Researcher: The target is an S1 motif domain-containing protein from Bacteroidota: MSFKIVGTAKYMDLGTGFWGIVSDDGNEYLPMPMPDQLKLDGHKVECKAVKIDAMNMFMWGEPVRIVSFKTLNP

The starting antibody Fv, numbered sequentially along each chain, is: VH: QVQLQESGPGLVKPSQTLSLTCTVSAYSIKKWRPWNWIRQHPGKGLEWIGYIKNDESTNYNPSLKSRVTISRDTSKNQFSLKLSSVTAADTAVYYCARLGSRLYLDSWGQGTTLTVSS VL: DIQMTQSPSSLSASVGDRVTITCRASQNVYNILAWYQQKPGKVPKPLIYSASKLESGVPSRFSGSGSGTDFTLTISSLQPEDVATYFCHQAYGPLTTFGAGTKLELK

The predicted pose of the binder on its target:
Amino acid sequence: MSFKIVGTAKYMDLGTGFWGIVSDDGNEYLPMPMPDQLKLDGHKVECKAVKIDAMNMFMWGEPVRIVSFKTLNP
Amino acid sequence: QVQLQESGPGLVKPSQTLSLTCTVSAYSIKKWRPWNWIRQHPGKGLEWIGYIKNDESTNYNPSLKSRVTISRDTSKNQFSLKLSSVTAADTAVYYCARLGSRLYLDSWGQGTTLTVSS
Amino acid sequence: DIQMTQSPSSLSASVGDRVTITCRASQNVYNILAWYQQKPGKVPKPLIYSASKLESGVPSRFSGSGSGTDFTLTISSLQPEDVATYFCHQAYGPLTTFGAGTKLELK
């Protein structure tokens, strides 16, 4: 059920704006919500997520819930 | 860089079903992008037909919805358009295109002309 | 369903002229508005995305402005190779729509 995402947090200035994660293998995820600790544009993230059934939400990214993440040192 | 190429019959008779295929290279259609079909009648503007997403969900132009099916074959990295009950009014250049991450059509095929003639 | 009203439908201008083309959306599309150039006999190509961002390789004489419902494409100094039809396109709604196009010709 859960899976690992290794990628980069990105702020997408589209519409009202939203946070996404672009994985290293080129997949795009839409965390619903993005944890506050990961809201650092351009920063590497490593987290575990589950896919969620978010009906007709966006044309951008796959909806997920972040279940855990690693804290990265500055 | 992603490349898209349309293929199809060129000529179709009235009342038949048009079938077009878009072959995608250097990018997996399994990824989170709407894959679009667009057409352009001779001397006219662009008309969006519809798209299919990675989860097989579709949206179609309401004016064409009753006649349109968009599908994909992930084993061939292809997506396809079927348009039923064609008439001369369906004569157009047909394009496939990807909606990119900035939500614009960032990659287009070269287009294929379809003529409906008896 | 979001309507895109593009004006003018056609125009003629001289080399060096400043050209402006407008699009109006029937509903707020935020910045999810792109401009495409289609030269005669060619496939459309993107010029501007996110209302104002210039596509790679597009000359700096092209610019886009606006947000919400009112958008403008500007060519600061028209060149002969800019003869084309220009389309706006919104992808905010799930049913994306094009403007009717603006055919640009040289005088």
């Amino acid at each position: 059920m859960s899976f690992k995402i290794v990628g980069t947090a990105k702020y997408m200035d589209l519409g009202t704006g939203f946070w996404g994660i672009v994985s290293d293998d080129g997949n795009e995820y839409l965390p619903m919500p993005m944890p506050d600790q990961l809201k650092l544009d351009g920063h590497k993230v490593e987290c575990k997520a589950v896919k969620i059934d978010a009906m007709n939400m966006f044309m951008w990214g796959e909806p997920v819930r972040i279940v855990s993440f690693k804290t990265l040192n500055p | 860089q992603v490349q898209l190429q349309e293929s199809g019959p060129g000529l179709v008779k009235p009342s038949q079903t048009l079938s077009l295929t878009c072959t995608v290279s250097a990018y997996s259609i399994k990824k989170w992008r709407p894959w679009n079909w667009i057409r352009q009648h001779p001397g006219k503007g662009l008309e969006w037909i519809g798209y299919i997403k990675n989860d097989e969900s579709t949206n179609y132009n309401p004016s064409l919805k009753s006649r349109v099916t968009i599908s994909r074959d992930t084993s061939k990295n292809q997506f396809s358009l079927k348009l039923s009950s064609v008439t001369a009014a369906d004569t157009a250049v047909y394009y496939c295109a990807r909606l990119g991450s900035r939500l614009y059509l960032d990659s287009w095929g070269q287009g294929t002309t379809l003529t409906v003639s008896s | 369903d979001i309507q895109m009203t593009q004006s003018p439908s056609s125009l003629s201008a001289s080399v060096g002229d400043r050209v402006t083309i407008t699009c109006r959306a029937s509903q707020n599309v935020y910045n999810i508005l792109a401009w495409y150039q289609q030269k005669p006999g060619k496939v459309p190509k993107p010029l501007i995305y996110s209302a104002s961002k210039l596509e790679s390789g597009v000359p700096s004489r092209f610019s886009g402005s606006g947000s919400g419902t009112d958008f403008t494409l500007t060519i600061s100094s028209l060149q002969p190779e800019d003869v084309a039809t220009y389309f706006c396109h919104q992808a905010y709604g799930p049913l994306t729509t094009f403007g009717a196009g603006t055919k640009l010709e040289l005088k």

Modeller: Every structure and every effect on binding here comes from computation, not experiment.

Researcher: Might the heavy Arg33Asn + Leu103Trp mutant be expected to bind more poorly?

Modeller: Yes, far poorer binding is expected. In the parent sequence, heavy Arg33 forms a salt bridge with target Glu28, and heavy Leu103 rests against target Leu14 and Met59. The mutant cannot be placed reliably, so its contacts are unknown. Lost charge or added bulk could be responsible.

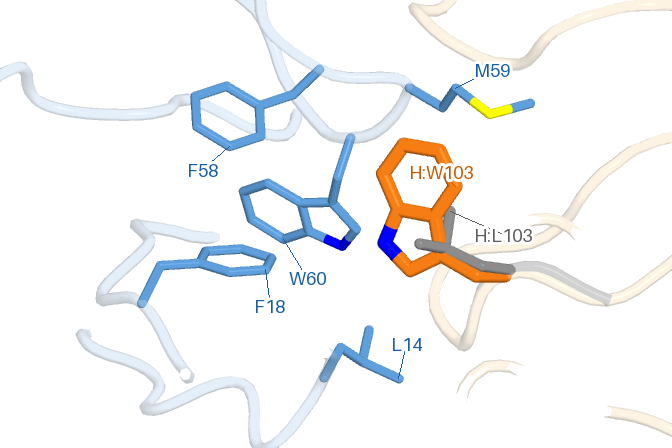
Heavy Leu103Trp overlaid on the earlier pose near target Leu14, Phe58 and Met59, with the old side chain gray, the new orange and target residues blue. Here and below, any dashes link polar atoms that lie close in one sampled model; only those that persist from model to model count as bonds in the text.

Researcher: What's the effect of heavy Arg102Tyr + light Ser50Ala?

Modeller: Positive, as predicted, so both enter the parent sequence. Heavy Tyr102 lies against target Met12, as arginine did, while light Ala50, like serine, only grazes target Leu14. Light Ile32 gains contact with target Phe58. An aromatic ring may suit this nonpolar patch better than a charged group, though the replacements are not separated.

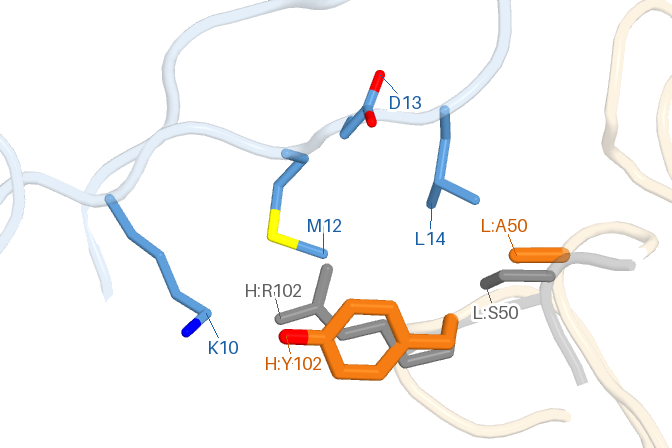
Heavy Arg102Tyr + light Ser50Ala with target Lys10, Met12, Asp13 and Leu14.

Researcher: Does heavy Lys31Arg + light Ile32Val disrupt association?

Modeller: No, predicted association is about the same, and the parent sequence stays. Heavy Arg31 keeps lysine's hydrogen bond to the target Asp25 backbone but leaves Gly26. The shorter light Val32 retains target Leu14 and loses Phe58. These conservative changes seem to remove little that matters.

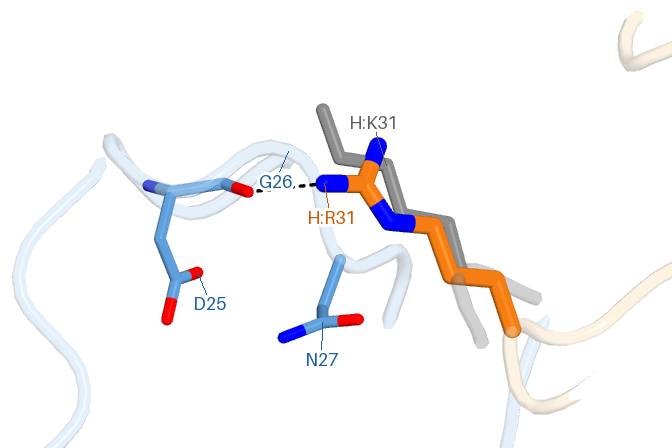
Heavy Lys31Arg with target Asp25, Gly26 and Asn27.

Researcher: Should light Tyr92Leu + Pro94Gly bind more poorly?

Modeller: No, it should bind better in the model, and both are kept. Light Leu92 takes over tyrosine's contact with target Phe58, and light Gly94, like proline, just brushes target Met59. The gains lie elsewhere: heavy Trp32 packs against target Glu28, heavy Ser101 hydrogen-bonds to it, and heavy Tyr102 reaches target Leu14. Perhaps the altered light CDR3 lets the heavy chain settle better.

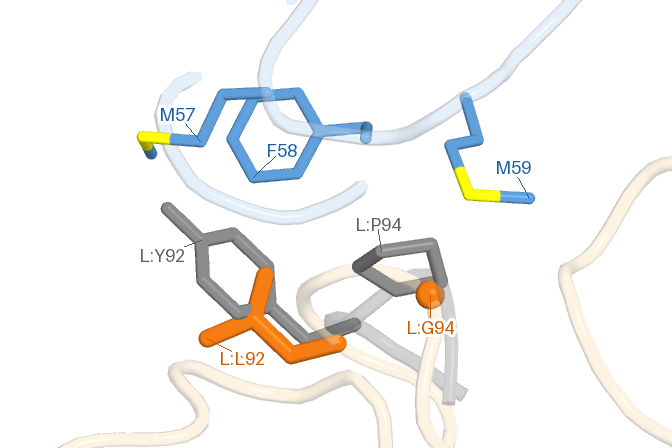
Light Tyr92Leu + Pro94Gly with target Met57, Phe58 and Met59.

Researcher: What does heavy Tyr51Thr do to binding?

Modeller: Neutral is the prediction, and it is not adopted. Tyrosine touches target Met59, whereas threonine makes no lasting contact. Heavy Trp32 gains a hydrogen bond from its backbone to target Asn27. The ring seems dispensable, or its loss is offset.

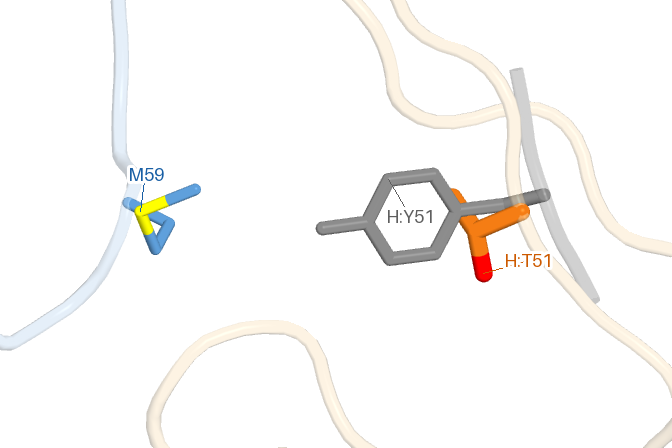
Heavy Tyr51Thr with target Met59.

Researcher: Does light Ala50Met disrupt association?

Modeller: Yes, severely, in the prediction. Alanine scarcely reaches target Leu14, while methionine presses against Asp13 and Leu14. Meanwhile, heavy Trp32 loses its packing with target Glu28 and Trp60, and heavy Tyr102 leaves Leu14. The longer side chain probably shifts the binder, gaining local contact at the expense of the wider fit.

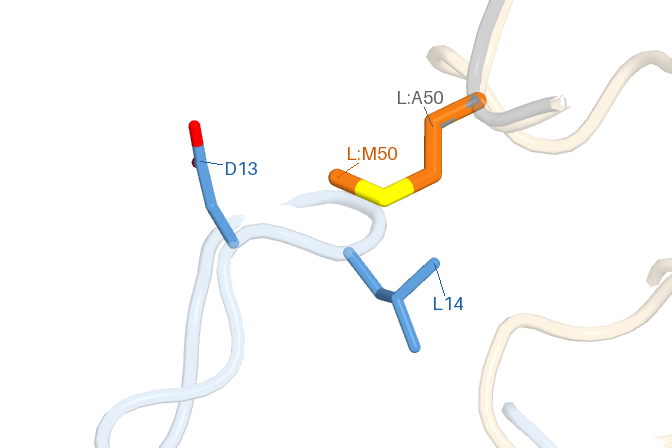
Light Ala50Met with target Asp13 and Leu14.

Researcher: Might heavy Ser101Asn + light Leu92Glu bind more poorly?

Modeller: Yes, poorer binding is expected. Heavy Asn101 keeps the backbone hydrogen bond to target Trp60, but merely touches Glu28, to which serine hydrogen-bonded. Light Glu92 loses leucine's hold on target Phe58, and light Ile32 loses that contact too. A carboxylate is a poor partner for a phenyl ring, but either replacement could contribute.

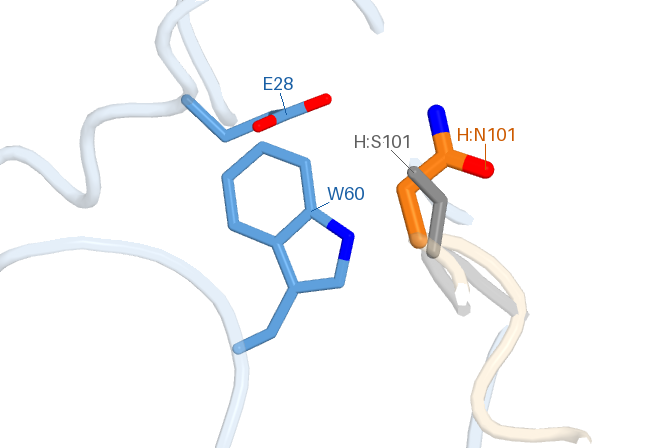
Heavy Ser101Asn with target Glu28 and Trp60.

Researcher: What's the effect of heavy Tyr102Phe?

Modeller: Strongly negative, by prediction. In the current parent sequence, tyrosine hydrogen-bonds to target Lys10 and packs against Met12 and Leu14. Phenylalanine keeps only Met12, and heavy Trp32 and Ser101 both lose target Glu28. Since only a hydroxyl is removed, that group probably anchors the ring and helps position the loop.

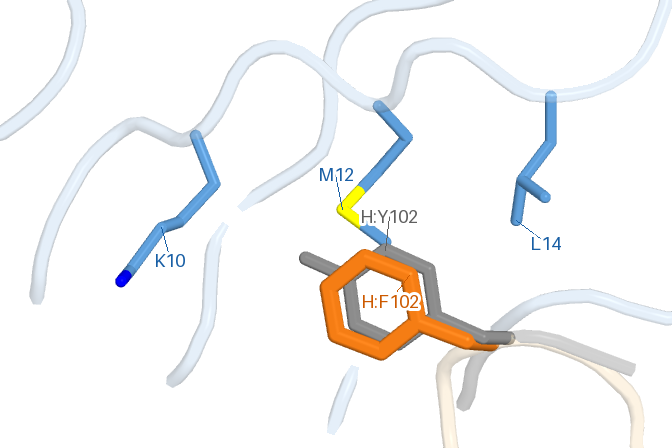
Heavy Tyr102Phe with target Lys10, Met12 and Leu14.

Researcher: Does heavy Tyr51Asp + light Tyr30Arg disrupt association?

Modeller: Yes, modelled association is badly disrupted. Heavy Asp51 loses target Met59. Light Tyr30 covers target Gly15, Thr16 and Met57, whereas arginine reaches only Gly15. Because threonine is tolerated at heavy 51, suspicion falls on losing the light-chain ring, though the new negative charge could also hurt.

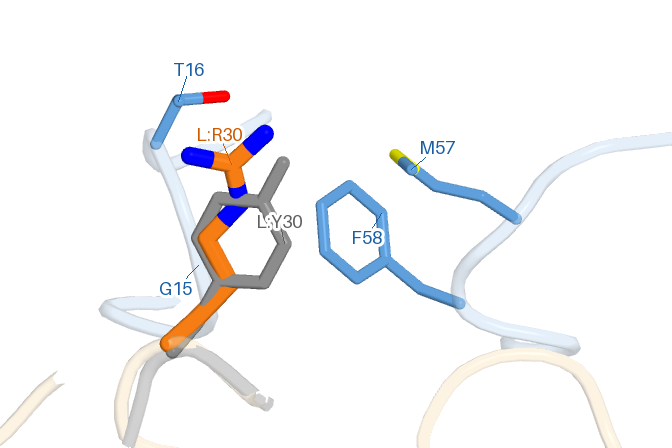
Light Tyr30Arg with target Gly15, Thr16, Met57 and Phe58.

Researcher: Would you expect heavy Ser101Ala + light Asn31Asp to bind more poorly?

Modeller: Yes, much more poorly in the model. Heavy Ala101 loses serine's hydrogen bonds to target Glu28 and Trp60. Light Asn31 hydrogen-bonds to the backbone of target Asp13 and Gly15; aspartate keeps only the Gly15 bond and brings negative charge near Asp13. A new salt bridge from light Lys53 to Asp13 apparently cannot compensate.

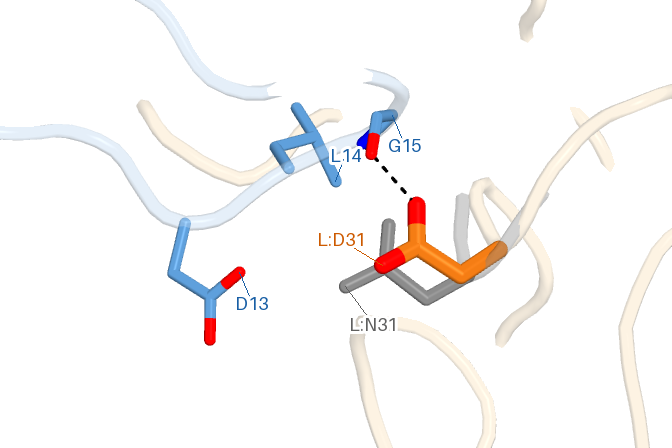
Light Asn31Asp with target Asp13, Leu14 and Gly15.

Researcher: What's the effect of heavy Asn54Thr?

Modeller: Negative, according to the prediction. Asparagine hydrogen-bonds to target Glu62, while threonine has no stable contact, and heavy Trp32 slips off target Glu28. The shorter, branched side chain may lack the reach, or may alter the loop.

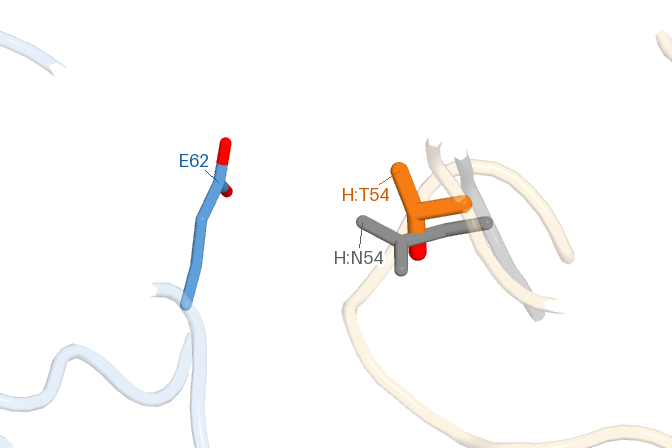
Heavy Asn54Thr with target Glu62.

Researcher: Does heavy Ser101Asp + light Tyr30Ala disrupt association?

Modeller: Yes, predicted association is greatly weakened. Heavy Asp101 gains a salt bridge with target Lys10, but puts a like charge beside Glu28, serine's hydrogen-bond partner. Light Ala30 gives up target Thr16 and Met57 and hardly meets Gly15. Repulsion and lost packing are both plausible causes.

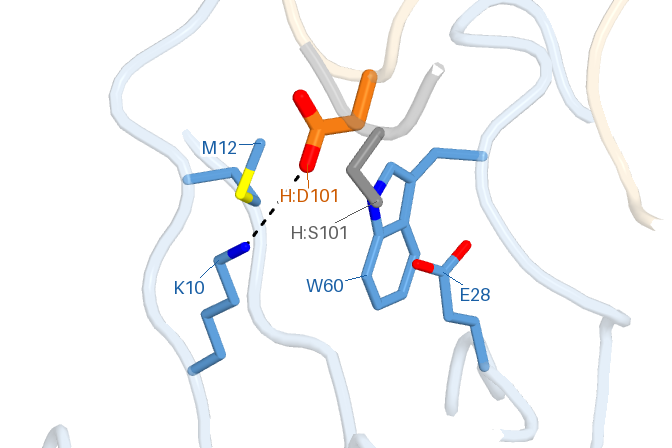
Heavy Ser101Asp with target Lys10, Met12, Glu28 and Trp60.

Researcher: Might heavy Arg33Lys bind more poorly?

Modeller: No, better binding is expected, and it joins the parent sequence. Lysine preserves arginine's salt bridge with target Glu28, and neighbouring heavy Trp32 gains a hydrogen bond to the same glutamate. The smaller charged group may leave room for both interactions.

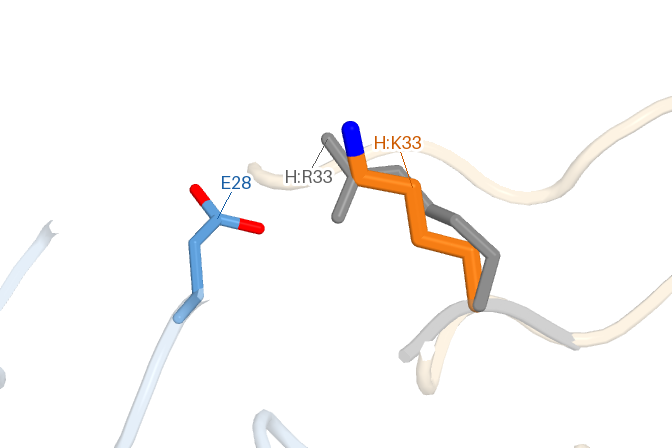
Heavy Arg33Lys with target Glu28.

Researcher: What's the effect of heavy Tyr102Lys?

Modeller: The predicted effect is strongly negative. Lysine loses tyrosine's hydrogen bond to target Lys10 and only skims Met12 and Leu14. Heavy Trp32 and Leu103 also lose target Trp60. Together with the phenylalanine result, this suggests the site needs both ring and hydroxyl.

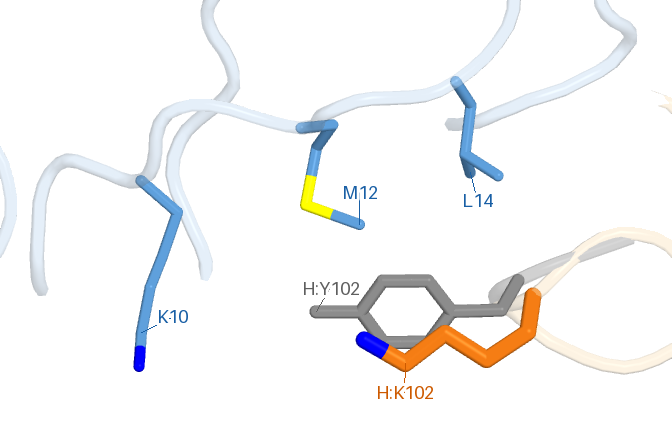
Heavy Tyr102Lys with target Lys10, Met12 and Leu14.

Researcher: Does heavy Lys31Asn + Asn54Ser disrupt association?

Modeller: No, modelled association is essentially unaffected, and neither is kept. Heavy Asn31 loses the hydrogen bond to the target Asp25 backbone, and heavy Ser54 has no steady partner. In this parent sequence, heavy Asn54 only grazes target Glu62, which may explain why replacing it seems less costly than before.

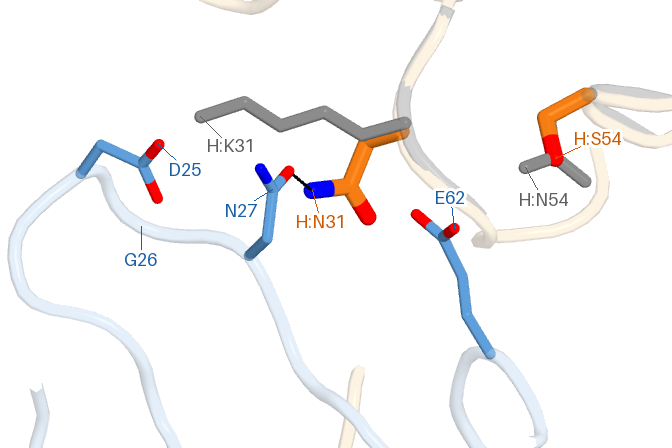
Heavy Lys31Asn + Asn54Ser with target Asp25, Gly26, Asn27 and Glu62.

Researcher: Might heavy Lys53Ser + Ser101Tyr bind more poorly?

Modeller: Yes, far poorer binding is expected. Heavy Ser53 loses lysine's packing against target Met59. Heavy Tyr101 touches target Met12, Val22, Glu28 and Trp60, but serine's hydrogen bond to Glu28 disappears, as do those from heavy Trp32 to Glu28 and heavy Tyr102 to target Lys10. The ring may crowd this polar network, though its effect is not isolated.

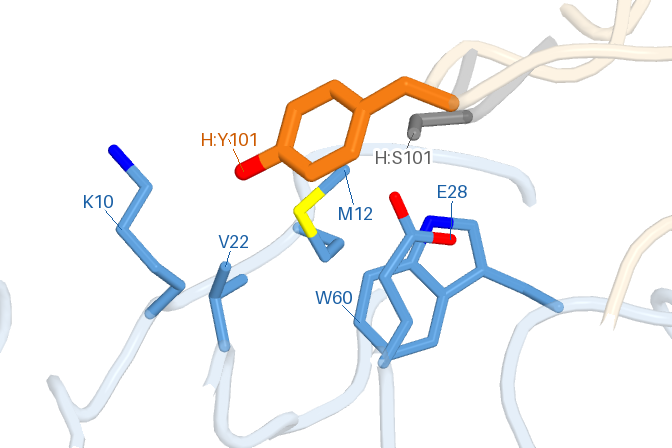
Heavy Ser101Tyr with target Lys10, Met12, Val22, Glu28 and Trp60.

Researcher: Which design is best overall?

Modeller: The one carrying heavy Arg33Lys + Arg102Tyr and light Ser50Ala + Tyr92Leu + Pro94Gly. It has a confidently modelled interface and is predicted to bind far better than the start.

Its sequence is: VH: QVQLQESGPGLVKPSQTLSLTCTVSAYSIKKWKPWNWIRQHPGKGLEWIGYIKNDESTNYNPSLKSRVTISRDTSKNQFSLKLSSVTAADTAVYYCARLGSYLYLDSWGQGTTLTVSS VL: DIQMTQSPSSLSASVGDRVTITCRASQNVYNILAWYQQKPGKVPKPLIYAASKLESGVPSRFSGSGSGTDFTLTISSLQPEDVATYFCHQALGGLTTFGAGTKLELK

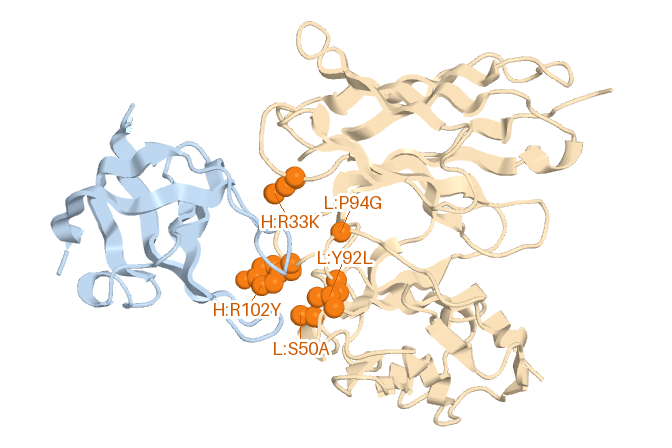
The final complex, with the target pale blue, the binder pale orange and side chains that differ from the start as orange spheres.

Researcher: What does this target want from a binder?

Modeller: The predictions favor surrounding target Glu28 with a positive charge and hydrogen-bond donors: heavy Lys33, Trp32 and the small Ser101. They favor tyrosine at heavy 102, with its hydroxyl on target Lys10 and its ring on Met12 and Leu14. Heavy Leu103 and light Tyr30, Ile32 and Leu92 supply nonpolar cover for target Leu14 and the Met57 to Trp60 loop, while neutral light Asn31 pairs with the target backbone at Asp13 and Gly15. Heavy 31 and 51 appear more forgiving.

They disfavor bulk at light 50, phenylalanine or lysine at heavy 102, and threonine at heavy 54. Acidic side chains facing target Asp13, Glu28 or Phe58 also look best avoided, as does replacing heavy Ser101 or light Tyr30, though that evidence comes only from paired replacements.